Mutating a minibinder against a Helicobacter beta-lactamase

The target is a beta-lactamase from Helicobacter sp. MIT 01-3238, possibly a single domain of it.

Target sequence: MLEKACNDKKDKEIQAATCNVLGGVYLKGKGIFGAGKGVYQNYKKAYEYFKKSCDEIEAQNSQFGCFHLGYLHAQGKGTRQNSYLAKEYYGKACDMGNQGACNIYKDMQ

Starting binder sequence: MKEVEELIKKLPKKQRKKVKKLFKKIDKLGKKYGQTEEEIILIKFIVYQMYDAGDGDVDVNPNKTVKLAEKIIKYFKKQ

The two are predicted to dock like this:
């Protein structure tokens, strides 16, 4: 259900939102709401789903994918740590209206 | 479910009351469209992630959030 919705281009807002959920599930390494069943934590898969939301889907919810990419680049999770890419993705999320990302972007060097 | 309540506790305190109100609205939408409890929990997780982003400093528009939740509910009903 989630995977199909994340790939369904008919509604970009739904597509972005469901891709973000898949990213979050792999980021936490638990099933929905911490049941302990479902998937093992996989930062590379989390990165791929957030990147799809941020870079491939132009929707309001893409801001949250971009925010999470900033986080993953800053921490070196699922990708090599890179402060410049982290700042770039936080800035992209900020431009989309994510005020939390704006605050983080402003505090970065 | 209790699992949803535990997610709310992970949010910054200033966000918790706002998210609780949104979850109640999502419950009402789920009853209106006859969605399963599992589908409603999934939609609540989407909302949780929106408020979890930005370390709790995200200014998420509640009205746009409810509209998105309704679109997702309708999308799952068509499946």
């Amino acid at each position: 259900m989630l995977e199909k919705a994340c790939n369904d281009k008919k509604d970009k807002e739904i597509q972005a939102a469901t891709c973000n959920v898949l990213g979050g599930v792999y980021l936490k390494g638990k099933g929905i709401f911490g049941a302990g069943k479902g998937v093992y934590q996989n930062y590379k898969k989390a990165y791929e789903y957030f990147k799809k939301s941020c870079d491939e889907i132009e929707a309001q919810n893409s801001q949250f994918g971009c925010f999470h990419l900033g986080y993953l680049h800053a921490q070196g999770k699922g990708t090599r740590q890179n402060s410049y890419l982290a700042k770039e993705y936080y800035g992209k999320a900020c431009d989309m209206g994510n005020q939390g990302a704006c605050n983080i972007y402003k505090d970065m060097q | 479910m209790k699992e949803v309540e535990e997610l709310i506790k992970k949010l910054p305190k200033k966000q918790r009351k706002k998210v609780k109100k949104l979850f109640k609205k999502i419950d009402k939408l789920g009853k209106k469209y006859g969605q399963t409890e599992e589908e409603i929990i999934l939609i609540k997780f989407i909302v949780y992630q929106m408020y979890d982003a930005g370390d709790g400093d995200v200014d998420v528009n509640p009205n746009k959030t409810v509209k998105l939740a309704e679109k997702i509910i309708k999308y799952f009903k068509k499946q």

All structures and outcomes here are predictions from a structural model, and none has been verified by measurement.

Is mutating the binder's tyrosine 75 to leucine predicted to strengthen or weaken binding? It is predicted to weaken it relative to the parent, meaning the best design so far, here the starting one. Tyr75, in helix 4, rests against the target's Ala5, Asp8 and Ile14 and hydrogen bonds to Asp8. Leucine has neither the ring nor the hydroxyl, but its placement in the model is too uncertain to say which loss matters.

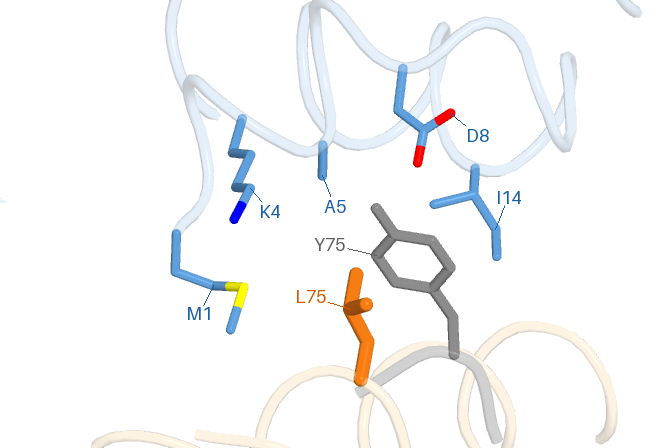
Tyrosine 75 to leucine near the target's Ala5, Asp8 and Ile14, with the old side chain gray, the new one orange and target residues blue. Here and below, any dashes link polar atoms that lie close in one sampled model; the text counts only contacts that most of the models share.

If we mutate the binder's tyrosine 75 to valine, do we lose affinity? Yes, predicted affinity falls, and the parent stays. Again the new side chain cannot be placed reliably. Valine is shorter still and cannot hydrogen bond to the target's Asp8, so both results suggest that a small greasy group is a poor substitute for tyrosine's reach and polar tip.

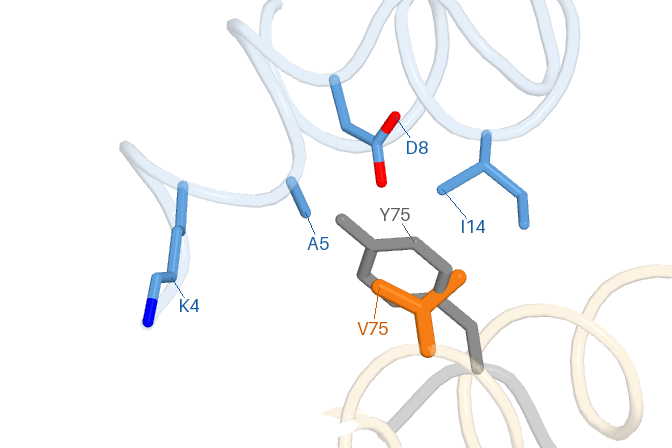
Tyrosine 75 to valine, with the target's Lys4, Ala5, Asp8 and Ile14.

Is the phenylalanine 45 to leucine mutant affinity-enhancing, affinity-reducing or neutral? It is predicted to be neutral and is not kept. In the binder's helix 3, Phe45 touches the target's Val21 and Phe33. Leucine holds only Phe33, while the binder's Gln49 now leans on the target's Asn20. A smaller hydrophobic side chain seems to suffice here.

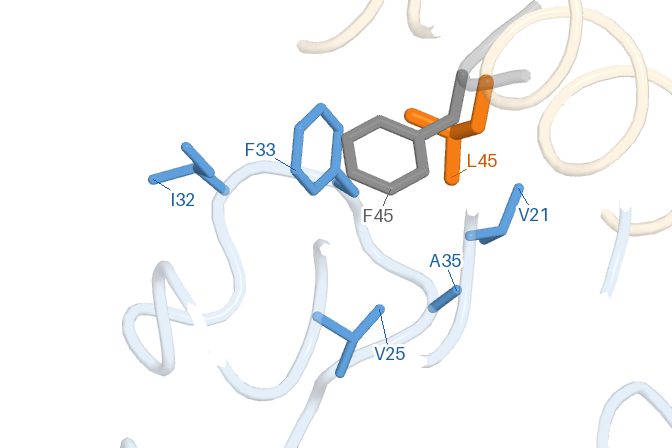
Phenylalanine 45 to leucine, with the target's Val21, Val25, Ile32 and Phe33.

Is the glutamine 49 to leucine mutant an improvement over the parent? Yes, it is a predicted improvement and becomes the new parent. Gln49, in the binder's helix 3, hydrogen bonds to the backbone of the target's Asn20, whereas leucine lies against Gly24. Glycine leaves an open patch on a helix, which a nonpolar side chain may cover well. Contacts also shift around the target's Phe33, which loses the binder's Glu3, Leu7 and Phe45 and gains Glu38 and Leu42, while the binder's Ile41 reaches the target's Ile32.

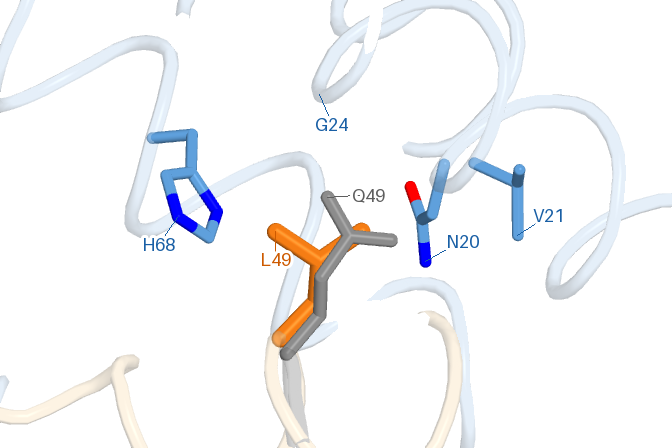
Glutamine 49 to leucine, with the target's Asn20, Val21, Gly24 and His68.

Is mutating glycine 54 to serine expected to strengthen or weaken binding? Neither; predicted binding stays about the same, so glycine remains. Either residue in this binder loop only grazes the target's Phe67, Asn98 and Gly100. The binder's Phe45 and Leu49 pick up the target's Lys28 and His68 respectively, perhaps offsetting a lost backbone hydrogen bond between the binder's Asp57 and the target's Gly100.

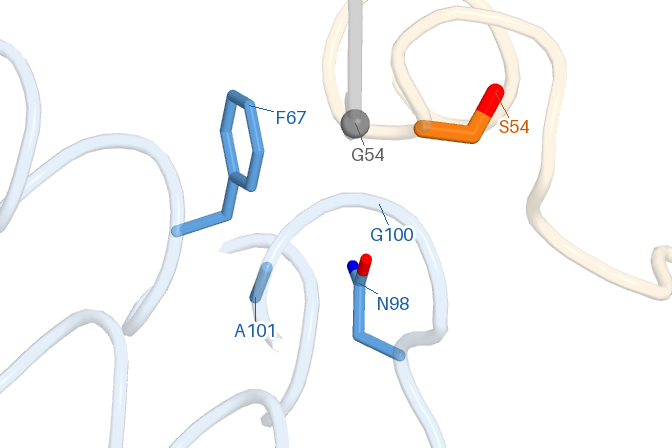
Glycine 54 to serine, with the target's Phe67, Asn98 and Gly100.

If we mutate methionine 50 to leucine, do we lose affinity? Yes, computed affinity drops, and the mutation is discarded. Met50 extends from the binder's helix 3 to the target's Phe64. The shorter, branched leucine misses that ring and merely brushes the target's Asn61. Contacts with the target's Gly24, Ile32 and Phe33 also slip, so methionine's flexible shape may help seat the whole helix.

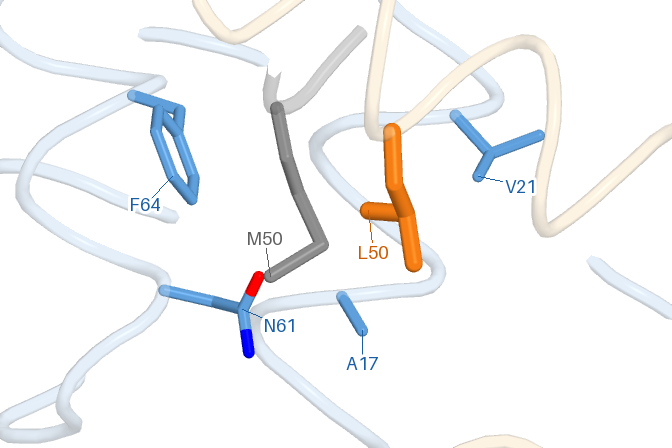
Methionine 50 to leucine, with the target's Asn61 and Phe64.

How would we classify the binder's tyrosine 75 to glutamate mutation? It is affinity-reducing in the model, so tyrosine stays. Glutamate still touches the target's Ile14 but loses Ala5, and it puts a negative charge beside Asp8 where there was a hydrogen bond. Repulsion probably adds to the drawback it shares with leucine and valine, the lack of a ring bearing a hydroxyl.

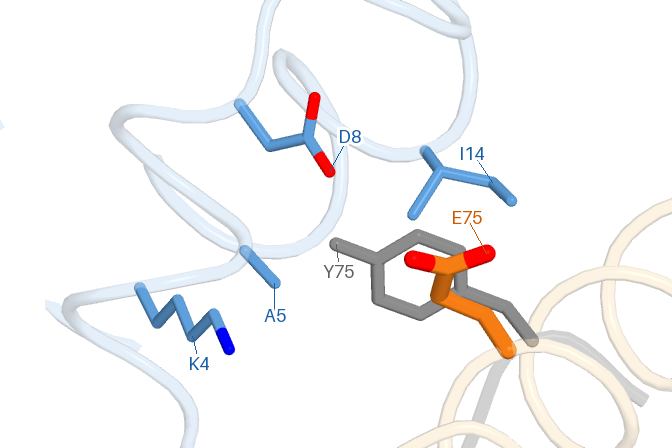
Tyrosine 75 to glutamate, with the target's Ala5, Asp8 and Ile14.

Does the binder's methionine 50 to tryptophan mutation improve on the parent? No, it is a predicted step backward and is dropped. Tryptophan keeps contact with the target's Phe64 and adds packing and a hydrogen bond with Asn61. However, the binder's Glu38 leaves the target's Phe33, and the backbone bond from Asp57 to the target's Gly100 breaks. The rigid ring may fit locally at the expense of the wider interface.

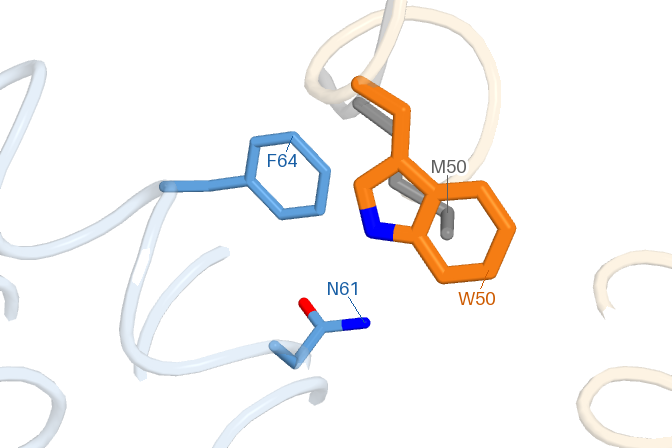
Methionine 50 to tryptophan, with the target's Asn61 and Phe64.

Is mutating glutamate 39 to histidine predicted to strengthen or weaken binding? Neither; the prediction hardly moves, and the parent is unchanged. Both side chains, in the binder's helix 3, lie against the target's Met1, which suggests that the negative charge matters little here.

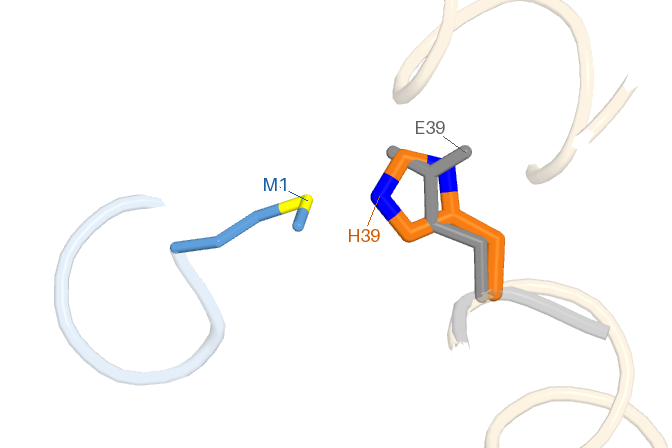
Glutamate 39 to histidine, with the target's Met1.

If we mutate isoleucine 41 to valine, do we lose affinity? No, modelled affinity is kept, though without a gain the parent stands. Ile41, in the binder's helix 3, touches the target's Ile32 and Phe33, and the shorter valine reaches only Phe33. The binder's Glu38 also loses that ring, while its Phe45 gains the target's Lys28. This hydrophobic contact seems to tolerate trimming.

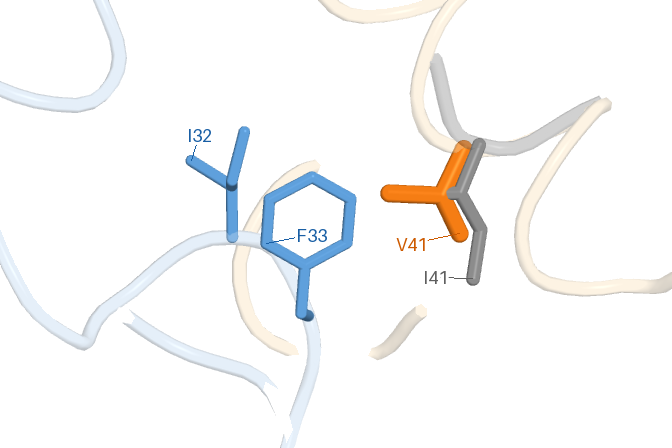
Isoleucine 41 to valine, with the target's Ile32 and Phe33.

Is the leucine 42 to proline mutant enhancing, reducing or neutral? It is predicted to be affinity-enhancing and becomes the parent. Proline contacts the target's Leu2 and Phe33, just as leucine does, so its own contacts do not explain the gain. Proline often strains a helix, but here it may adjust how the binder's helix 3 sits. Further along that helix, Leu49 gains the target's Asn20 and Asp52 hydrogen bonds to the target's His68. The binder's Glu38 and Lys71 lose packing against the target's Phe33 and Asp11 respectively.

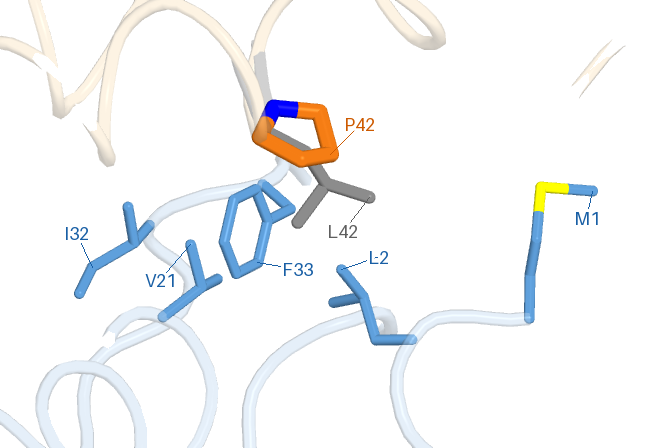
Leucine 42 to proline, with the target's Leu2, Ile32 and Phe33.

Is the binder's methionine 50 to arginine mutation an improvement? No, predicted binding worsens, and methionine stays. Like tryptophan, arginine touches the target's Phe64 and hydrogen bonds to Asn61. Yet the binder's Ile46 loses the target's Ala17, and the backbone bonds from the binder's Ala53 and Asp57 to the target's Asn98 and Gly100 disappear. Every replacement tried here disturbs contacts elsewhere, suggesting that the site suits a slim, flexible, uncharged side chain.

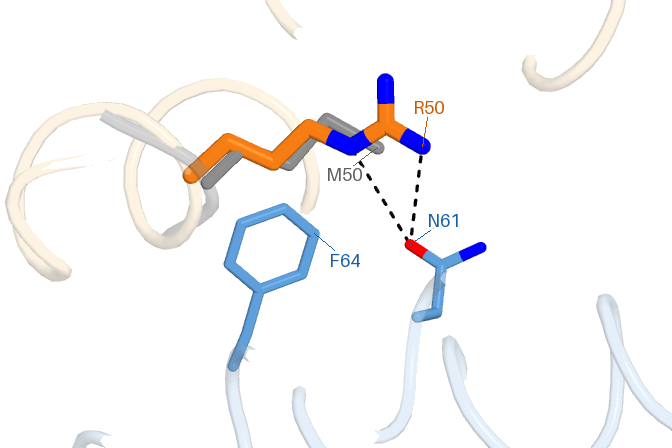
Methionine 50 to arginine, with the target's Asn61 and Phe64.

Is mutating aspartate 52 to glutamate predicted to strengthen or weaken binding? Neither; it is computed to be on par and is not adopted. The longer acid, in the binder's helix 3, keeps the hydrogen bond to the target's His68 and adds a salt bridge with Lys28, while the binder's Leu49 loses the target's Asn20. Salt bridges can bring little net benefit because both charges must give up some contact with water.

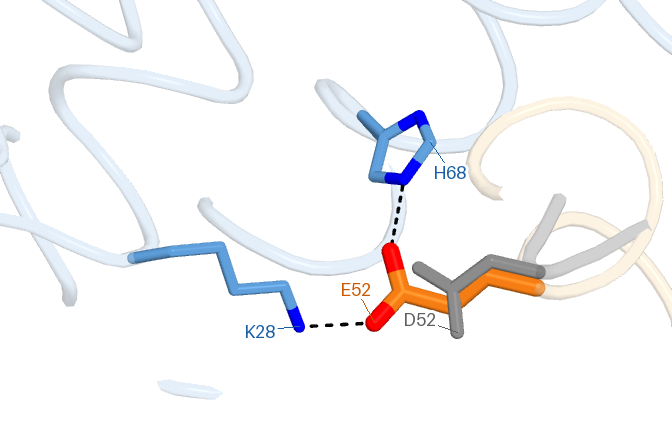
Aspartate 52 to glutamate, with the target's Lys28 and His68.

If we mutate isoleucine 72 to leucine, do we lose affinity? Yes, affinity is expected to fall, so isoleucine remains. Both isomers, in the binder's helix 4, rest on the target's Ile14, leaving no obvious local cause. The different branching may shift the binder, since its Asp57 loses hydrogen bonds to the target's Gly100 and Asn103, and its Leu49 leaves the target's Asn20.

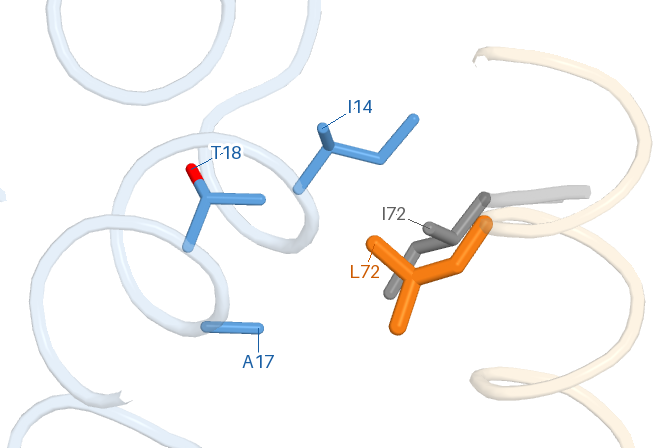
Isoleucine 72 to leucine, with the target's Ile14, Ala17 and Thr18.

How does the leucine 68 to methionine mutant classify? It is predicted to be strongly affinity-reducing and is set aside. Leu68, in the binder's helix 4, sits against the target's Glu13. Methionine gives that up and only skims Asn61. The binder's Phe76 gains the target's Leu2, but the backbone bond from Asp57 to the target's Gly100 is lost. Leucine's compact branch may brace this helix, though the contacts only partly account for so large a drop.

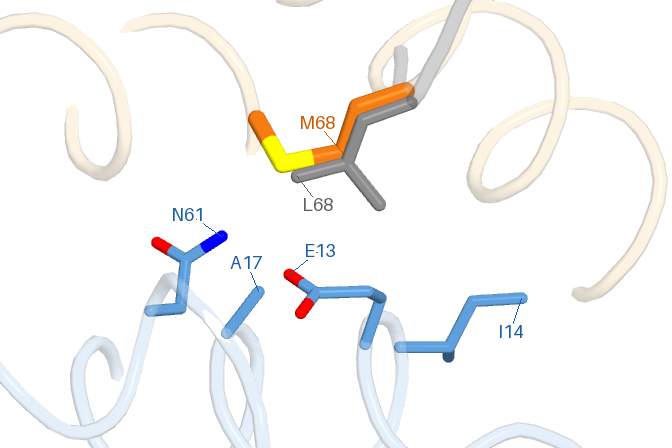
Leucine 68 to methionine, with the target's Glu13, Ile14 and Asn61.

Is the isoleucine 46 to asparagine mutant an improvement over the parent? Yes, it is predicted to bind better and is kept. In the binder's helix 3, asparagine preserves isoleucine's contacts with the target's Ala17 and Val21 and adds a hydrogen bond to Asn61. A similarly sized amide can apparently fill the space while finding a polar partner. The binder's Leu7 and Phe45 also gain the target's Ile32 and Lys28 respectively, although Leu49 loses Asn20.

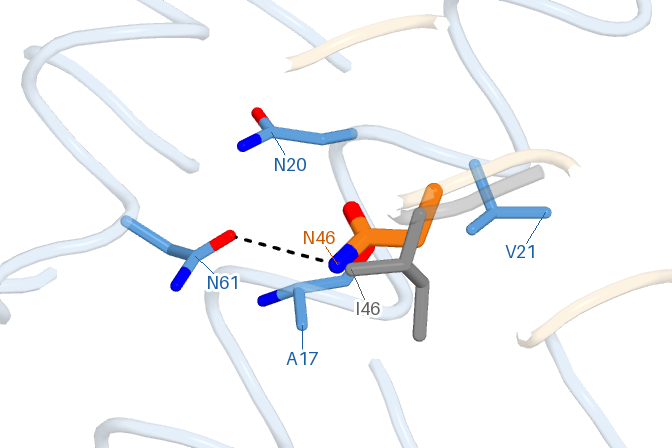
Isoleucine 46 to asparagine, with the target's Ala17, Val21 and Asn61.

The best design overall carries glutamine 49 to leucine, leucine 42 to proline and isoleucine 46 to asparagine. It is predicted to bind far better than the starting design, with a confidently modelled interface.

Final binder sequence: MKEVEELIKKLPKKQRKKVKKLFKKIDKLGKKYGQTEEEIIPIKFNVYLMYDAGDGDVDVNPNKTVKLAEKIIKYFKKQ

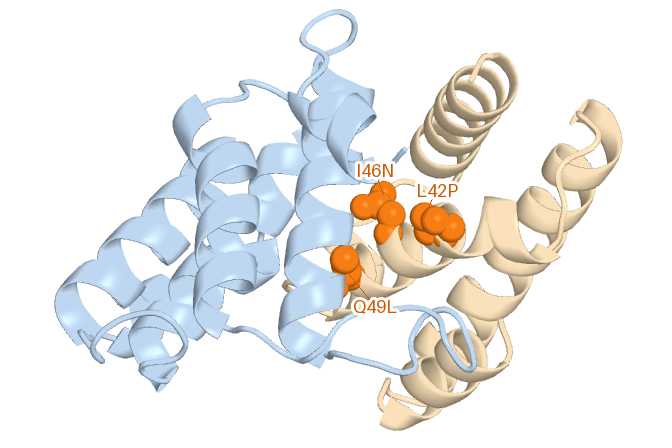
The final complex, with the target pale blue, the binder pale orange and the side chains that differ from the start as orange spheres.

What does this target want from a binder? Along the binder's helix 3, the predictions favor proline at 42 against the target's Leu2 and Phe33, asparagine at 46 bonding to Asn61, leucine at 49 over Gly24, and methionine at 50 against Phe64. Along helix 4, they favor leucine at 68 and isoleucine at 72 beside the target's Glu13 and Ile14, and tyrosine at 75 bonding to Asp8. Binder positions 41 and 45 tolerate somewhat smaller hydrophobic residues, and the mutations tried at 39, 52 and 54 make little difference.

The predictions argue against small aliphatic or acidic residues at 75, against branched, bulky or charged ones at 50, and against even the conservative swaps tried at 68 and 72. They favor a new hydrogen bond when the surrounding fit survives, as with Asn46, but not when it comes with losses elsewhere, as with tryptophan or arginine at 50.